Client: The target is a pyrin domain-containing protein from Percomorphaceae.

Target sequence: MSHMLSTDQTINILDDLSKVDLKTFIFHLRLHTESKRKPISQSKLEDKDSMDIAKLMTAHYGSKGVPQVAIQILKEINQLPLARQLEERISK

Starting binder: SLARAQRRFAEIKDRVVARSRELLRQVDELGADDAETRSQRIMLTRILRVFSPAGAEDYTPGFMDDLLFARDKLPEIQRFIERKRAEQAAAQ

Predicted structure:
């Protein structure tokens, strides 16, 4: 049985955000910092769709980090159903 | 010019930081711990963490865009606080 990549699952979840909610997600993503990493530059995030955002997150955090960062940000922006959905998809 | 952009950035940053501190105090005074209220607190805390260093030495066009996005969120947070206060008053 084939499994979707965690980045594909992240793309699907981000596609459910409204335009306003995606902009809020991107703002938190741009300013999100793990202790030893630079934020993703704003020019890389301007006018991007969910697939482009997931690609940039993969380049910055690695494919294993993408859903974890996305879950954290979804919780921060009060998108708890989507955060739970993404948690469930990557845990199985 | 660069100097004019830096001066404008520092002026806007000072205003955003001051307003964010005031709004954070008001969010804390709500005494609410629901997810929507926590989301506002996280937004304000992140704004304060990122923009608290005074001055313009960290200016870039991308960082200015982040600052303007943050500024535009503050009226939304104020409206949230007003709505929450009205809900609390009605519950008495």
């Amino acid at each position: 049985m084939s499994h979707m990549l965690s980045t594909d699952q992240t793309i699907n979840i981000l596609d459910d955000l409204s335009k306003v909610d995606l902009k809020t997600f991107i703002f938190h993503l741009r300013l999100h910092t793990e202790s030893k990493r630079k934020p993703i530059s704003q020019s890389k995030l301007e006018d991007k769709d969910s697939m482009d955002i997931a690609k940039l997150m993969t380049a910055h955090y690695g494919s294993k980090g993408v859903p974890q960062v996305a879950i954290q940000i979804l919780k921060e922006i009060n998108q708890l159903p989507l955060a739970r959905q993404l948690e469930e998809r990557i845990s199985k | 010019s660069l100097a004019r952009a830096q001066r404008r950035f520092a002026e806007i940053k000072d205003r955003v930081v001051a307003r964010s501190r005031e709004l954070l105090r008001q969010v804390d005074e709500l005494g609410a711990d629901d997810a929507e209220t926590r989301s506002q607190r996280i937004m304000l805390t992140r704004i304060l963490r990122v923009f608290s260093p005074a001055g313009a030495e960290d200016y870039t066009p991308g960082f200015m865009d982040d600052l303007l996005f943050a500024r535009d969120k503050l009226p939304e947070i104020q409206r949230f606080i007003e709505r929450k206060r009205a809900e609390q008053a009605a519950a008495q």

Consultant: Every structure and outcome here comes from computation, not measurement.

Client: What happens with binder Arg46 to Gln, in helix 2?

Consultant: Arg46 hydrogen-bonds to target His28, rests against His28 and Leu31, and forms a salt bridge with Glu76. The variant is predicted to bind more weakly than the start, which remains our reference. No reliable pose emerges, but losing the positive charge beside Glu76 is a plausible cause.

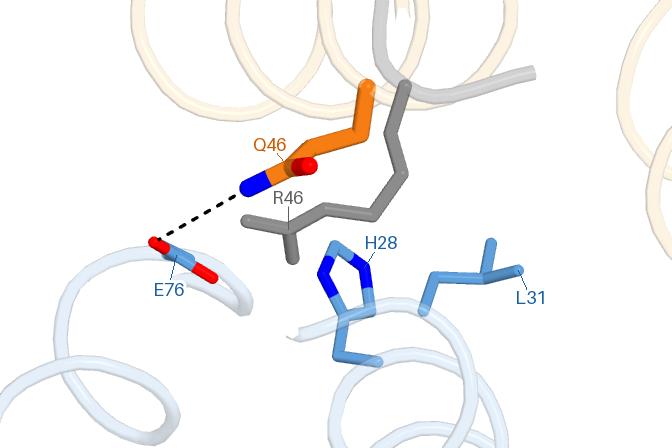
Binder Arg46 to Gln near His28, Leu31 and Glu76, with the old side chain gray, the new one orange and target residues blue. Only one of the repeated predictions is pictured each time, with dashes for its possible hydrogen bonds; the text counts only contacts that most of the models share.

Client: How about Ser39 to Tyr, Phe63 to Thr and Phe69 to Tyr?

Consultant: Ser39 hydrogen-bonds to the target's Glu76 backbone, Phe63 grazes its Arg30, and Phe69 lies against its Lys23, Thr24 and Phe27. Predicted binding is far weaker, with no dependable pose. The larger tyrosines may crowd the interface, though no swap is isolated.

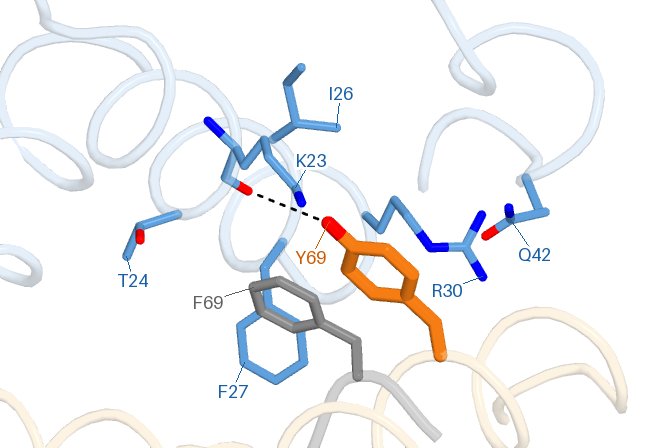
Phe69 to Tyr near target Lys23, Thr24 and Phe27.

Client: And Gln6 to Arg?

Consultant: Gln6, in helix 1, has no lasting target contact. Predicted binding is essentially unchanged, probably because arginine makes none either.

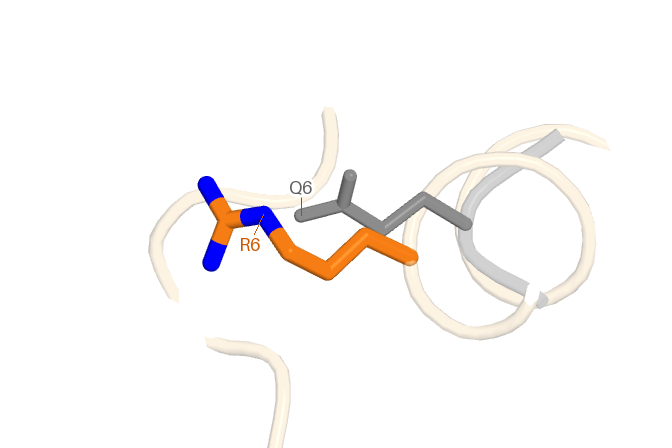
Gln6 to Arg, with no target residue nearby.

Client: What about Met43 to Arg, Asp66 to Ser and Phe69 to Tyr?

Consultant: Met43 touches target Phe27 and His28. In helix 3, Asp66 pairs with target Arg30, while Phe69 covers target Lys23, Thr24 and Phe27. This variant is predicted to bind much more weakly. It cannot be placed reliably, so the lost charge pair is only one suspect.

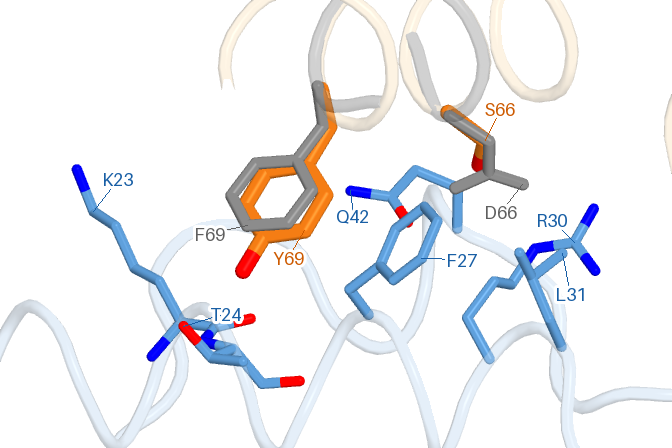
Phe69 to Tyr and Asp66 to Ser, overlaid on the reference pose near target Phe27 and Arg30.

Client: What does Ile42 to Ser do?

Consultant: Ile42, in helix 2, leans on target Glu76. The variant is predicted to bind more tightly and becomes the reference. Ser42 hydrogen-bonds to target His28 through both backbone and side chain, and the binder shifts. Ser39 trades the target's Glu76 backbone for its Thr24, and Arg46 moves its hydrogen bond from target His28 to the Leu31 backbone. Phe69 reaches target Arg30, while Val50 loosens from target Leu31. A small polar residue seems to let the helix settle against His28.

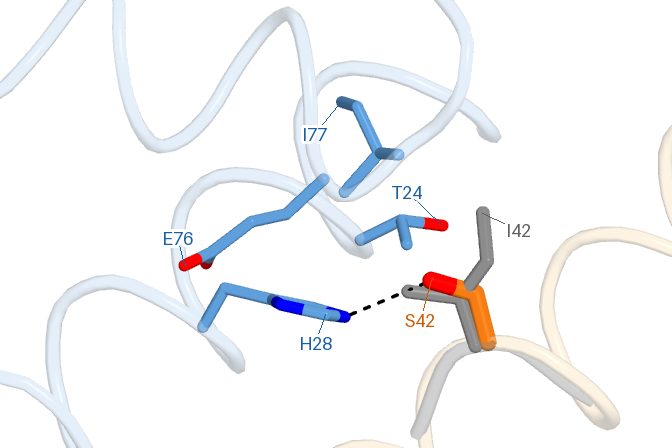
Ile42 to Ser near target His28 and Glu76, with the old binder overlaid on the new pose.

Client: And Ser20 to Ala?

Consultant: Ser20 sits in helix 1 without a steady target partner. Binding is predicted to be far weaker, and the pose becomes uncertain. The contacts do not explain this.

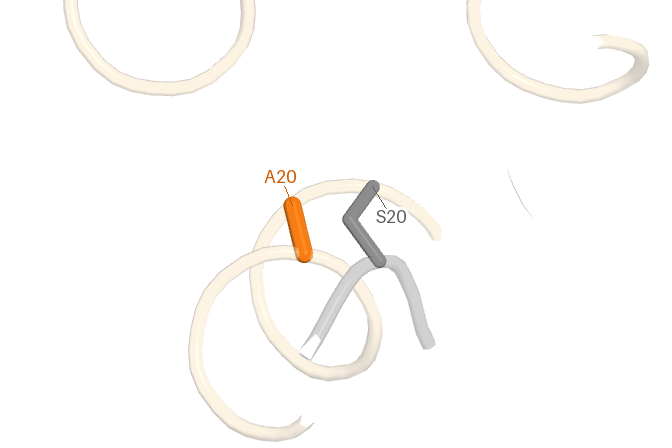
Ser20 to Ala, with no target residue nearby.

Client: How do Arg46 to Lys, Arg49 to Glu and Asp66 to Gln fare?

Consultant: Arg46 now touches target Phe27, His28 and Leu31, bonds to the Leu31 backbone and pairs with Glu76. Arg49 has no regular partner, and Asp66 bridges to target Arg30 and touches Leu31. Together the swaps are predicted to tighten binding, so all three enter the reference.

Lys46 keeps the contacts with target His28, Leu31 and Glu76. Gln66 hydrogen-bonds to the target's Arg30 backbone and touches its Leu31 and Pro39, while binder Asp65 takes over the Arg30 salt bridge. That may outweigh placing Glu49 near the like charge of target Glu76, but the swaps' shares are unresolved here.

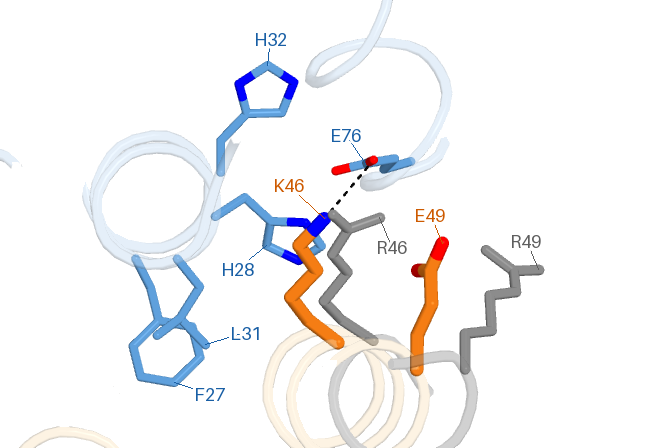
Arg46 to Lys and Arg49 to Glu near target His28, Leu31 and Glu76.

Client: What about Lys46 to His?

Consultant: Lys46 lies along target His28 and Leu31 and pairs with Glu76. With histidine, the design is predicted to bind more weakly. The packing survives but the salt bridge goes, probably because histidine is shorter and mostly neutral. Binder Glu49 no longer sits near Glu76, yet that apparently does not compensate.

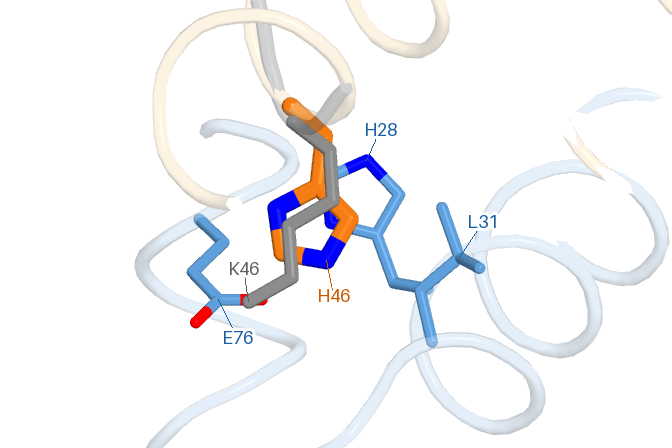
Lys46 to His near target His28, Leu31 and Glu76.

Client: And Val50 to Phe, Asp58 to Gln and Gln66 to Leu?

Consultant: Val50 brushes target Leu31, Asp58 sits in a loop without steady contact, and Gln66 holds the target's Arg30 backbone, Leu31 and Pro39. Much weaker binding is predicted. Phe50 meets target Leu31, Gln58 stays unengaged, and Leu66 touches target Arg30 and Pro39. Leucine's side chain cannot make the hydrogen bond, which may contribute.

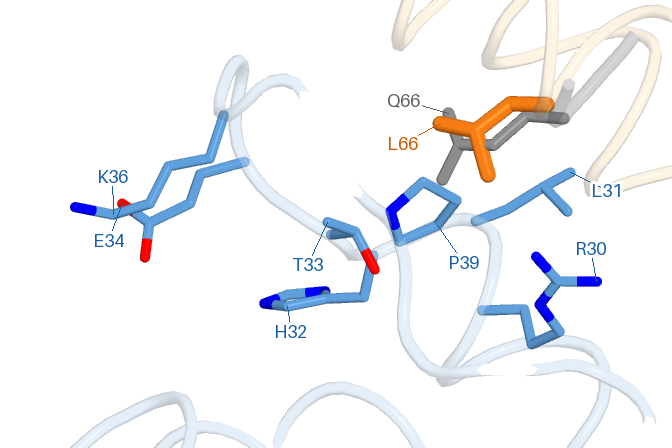
Gln66 to Leu near target Arg30, Leu31 and Pro39.

Client: What comes of Lys46 to Arg, Phe69 to Asn and Lys73 to Phe?

Consultant: Lys46 engages target His28, Leu31 and Glu76. Phe69 and Lys73 both touch target Phe27, and Phe69 also meets its Arg30. The combination is predicted to bind far more weakly. Without a trustworthy pose, the cause stays open.

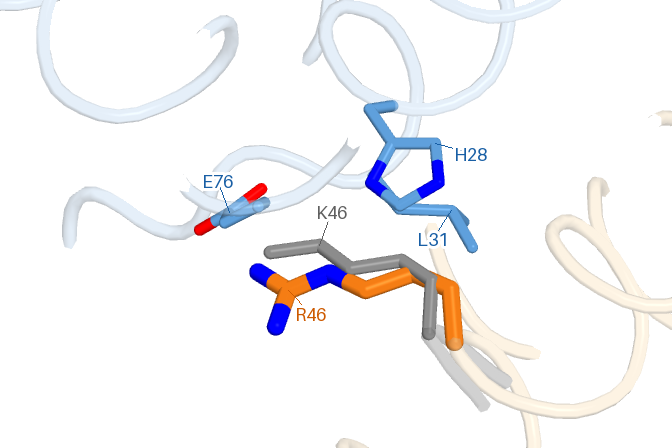
Lys46 to Arg near target His28, Leu31 and Glu76.

Client: What about Met43 to Arg alone?

Consultant: Met43 rests on target Phe27. The variant is predicted to bind about as tightly as the reference, which keeps methionine. Arginine touches the same ring, presumably using its long carbon stem.

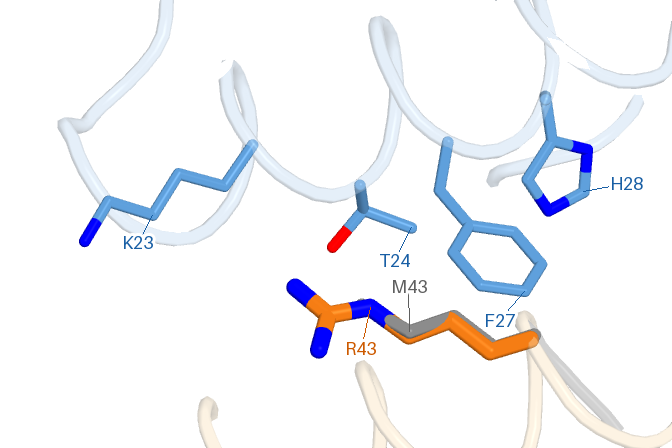
Met43 to Arg near target Phe27 and His28.

Client: And Gln66 to Asp?

Consultant: Gln66 bonds to the target's Arg30 backbone and touches its Leu31 and Pro39. Reverting it weakens predicted binding. Asp66 keeps Leu31 and pairs with Arg30, but the backbone bond, the Pro39 contact and binder Asp65's salt bridge disappear. Glutamine appears to add contacts while leaving charge pairing to its neighbor.

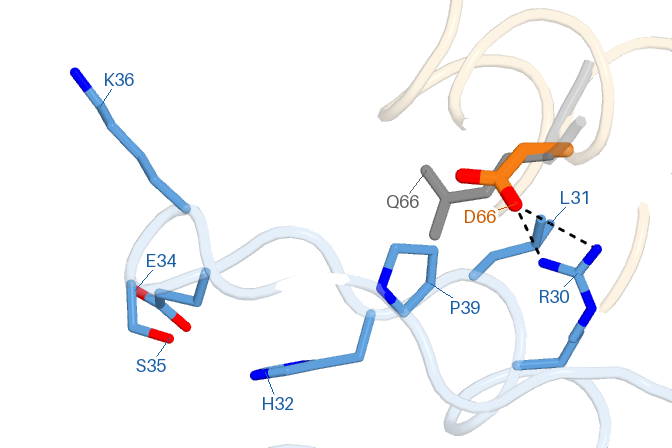
Gln66 to Asp near target Arg30, Leu31 and Pro39.

Client: Suppose Gln66 to Asp comes with Pro53 to Arg and Gln78 to Glu?

Consultant: Gln66 has those same partners, while loop residue Pro53 and helix 3's Gln78 have no stable ones. This variant is predicted to bind much more weakly. Asp66 pairs with target Arg30, and the other new residues stay unengaged. The binder shifts, bringing Val50 and Ala70 onto target Leu31 and Phe27 but breaking hydrogen bonds from Ser39 and Ser42 to target Thr24 and His28. Losing proline might loosen the loop.

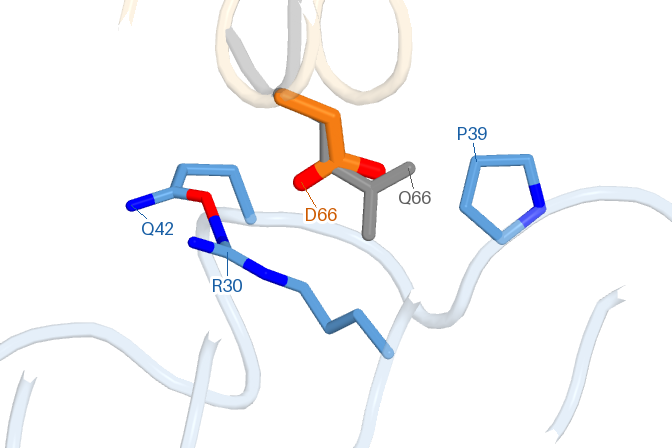
Gln66 to Asp near target Arg30, Pro39 and Gln42, with the old binder overlaid on the new pose.

Client: How about Phe63 to Leu?

Consultant: Phe63, in helix 3, has no persistent target contact in this reference. Predicted binding hardly moves, and leucine makes none either, so phenylalanine stays.

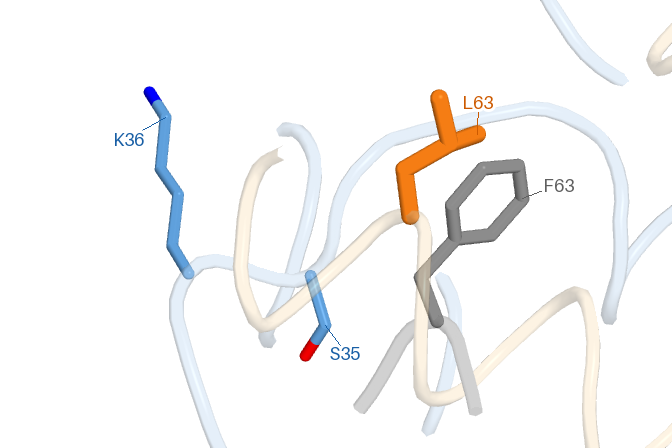
Phe63 to Leu near target Ser35 and Lys36.

Client: And Phe69 to Thr?

Consultant: Phe69 lies against target Phe27 and Arg30. Tighter binding is predicted, making this the reference. Thr69 touches target Arg30 and Gln42 and hydrogen-bonds to the latter. Gln66 gains a bond to the target's His32 backbone, although binder Asp65 loses its salt bridge. The new hydrogen bonds plausibly repay the lost ring.

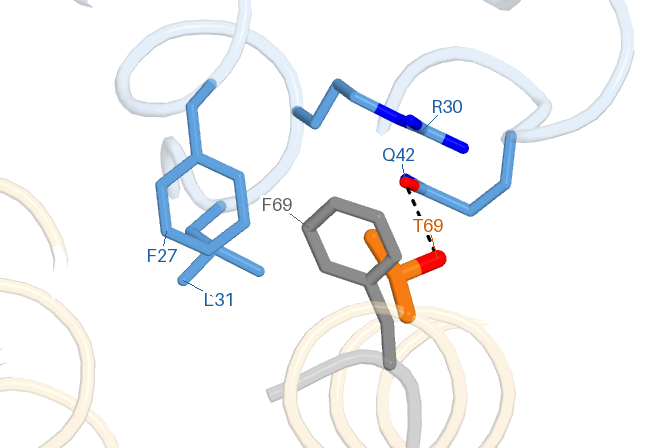
Phe69 to Thr near target Phe27, Arg30 and Gln42.

Client: What about Met43 to Gln, Lys46 to Arg and Gly62 to Asp?

Consultant: Met43 contacts target Phe27, Lys46 meets its His28, Leu31 and Glu76, and Gly62 skims its Pro39. The variant is predicted to bind far more weakly and has no credible pose. Aspartate might crowd the target loop, but the other swaps could matter too.

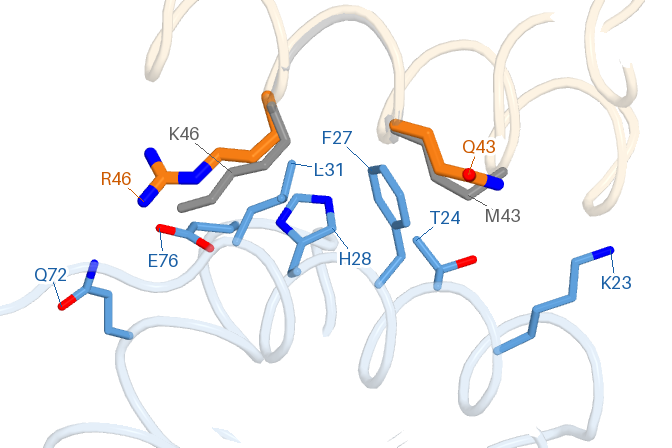
Lys46 to Arg and Met43 to Gln, overlaid on the reference pose near target Phe27, His28 and Glu76.

Client: And Thr45 to Arg?

Consultant: Thr45, in helix 2, does not consistently touch the target. Predicted binding stays level, with arginine also unengaged, and the reference stands.

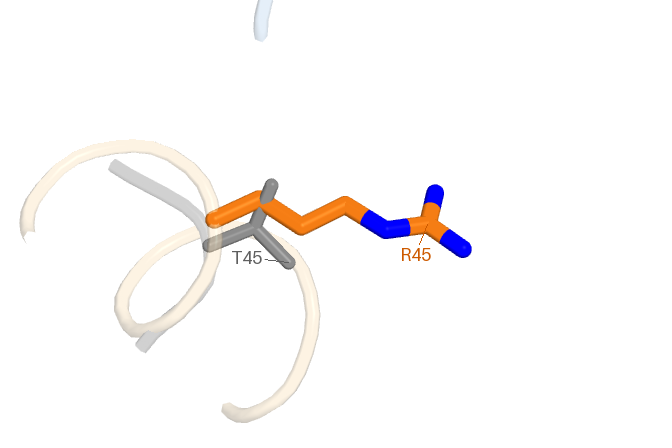
Thr45 to Arg, with no target residue nearby.

Client: What does Gln78 to Glu do alone?

Consultant: Gln78 lacks a steady target partner. The variant is predicted to bind about equally well and is not kept. Glutamate finds no partner either, hinting that it mattered little in the earlier triple swap.

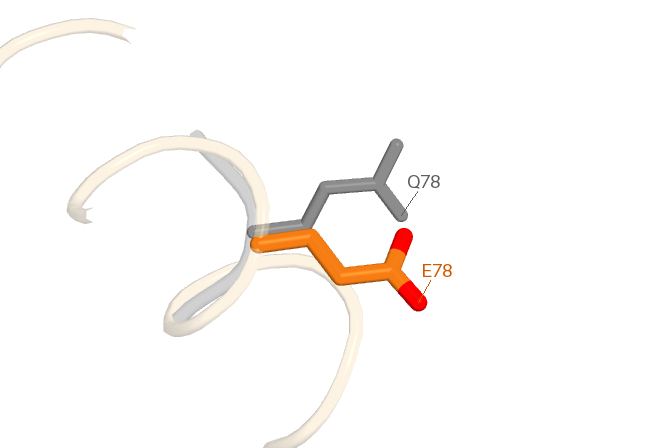
Gln78 to Glu, with no target residue nearby.

Client: Which design is best overall?

Consultant: The one carrying Ile42 to Ser, Arg46 to Lys, Arg49 to Glu, Asp66 to Gln and Phe69 to Thr, which is predicted to bind far more tightly than the start.

Its sequence: SLARAQRRFAEIKDRVVARSRELLRQVDELGADDAETRSQRSMLTKILEVFSPAGAEDYTPGFMDQLLTARDKLPEIQRFIERKRAEQAAAQ

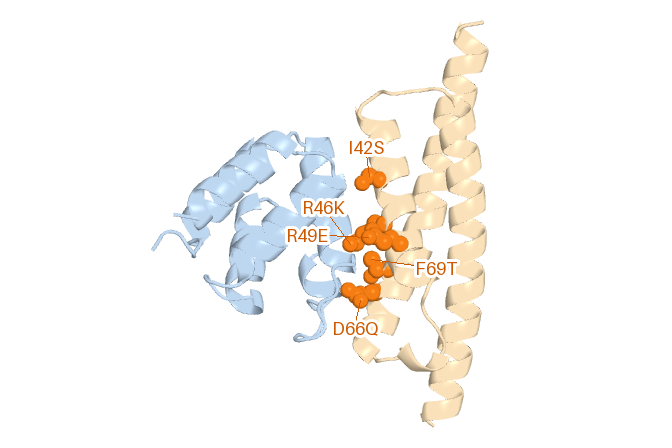
The final complex, with the target pale blue, the binder pale orange and changed side chains as orange spheres.

Client: So what does this target want from a binder?

Consultant: The predictions favor hydrogen bonds arranged around packing on target Phe27 and Leu31. On binder helix 2, that means small polar residues at 39 and 42 for target Thr24 and His28, and a long positive side chain at 46 for target Glu76. On helix 3, they favor glutamine at 66 for the target's Arg30 and His32 backbone, and threonine at 69 for its Gln42. Binder Met43, Ile47 and Lys73 supply carbon surface for target Phe27, while Phe51 covers target Leu31.

They argue against glutamine or histidine at 46, aspartate at 66, and assuming that residues without contacts, such as binder Ser20, are free to change. Glu49 is never assessed alone and sits near a like charge, so there is no evidence that it is worth copying.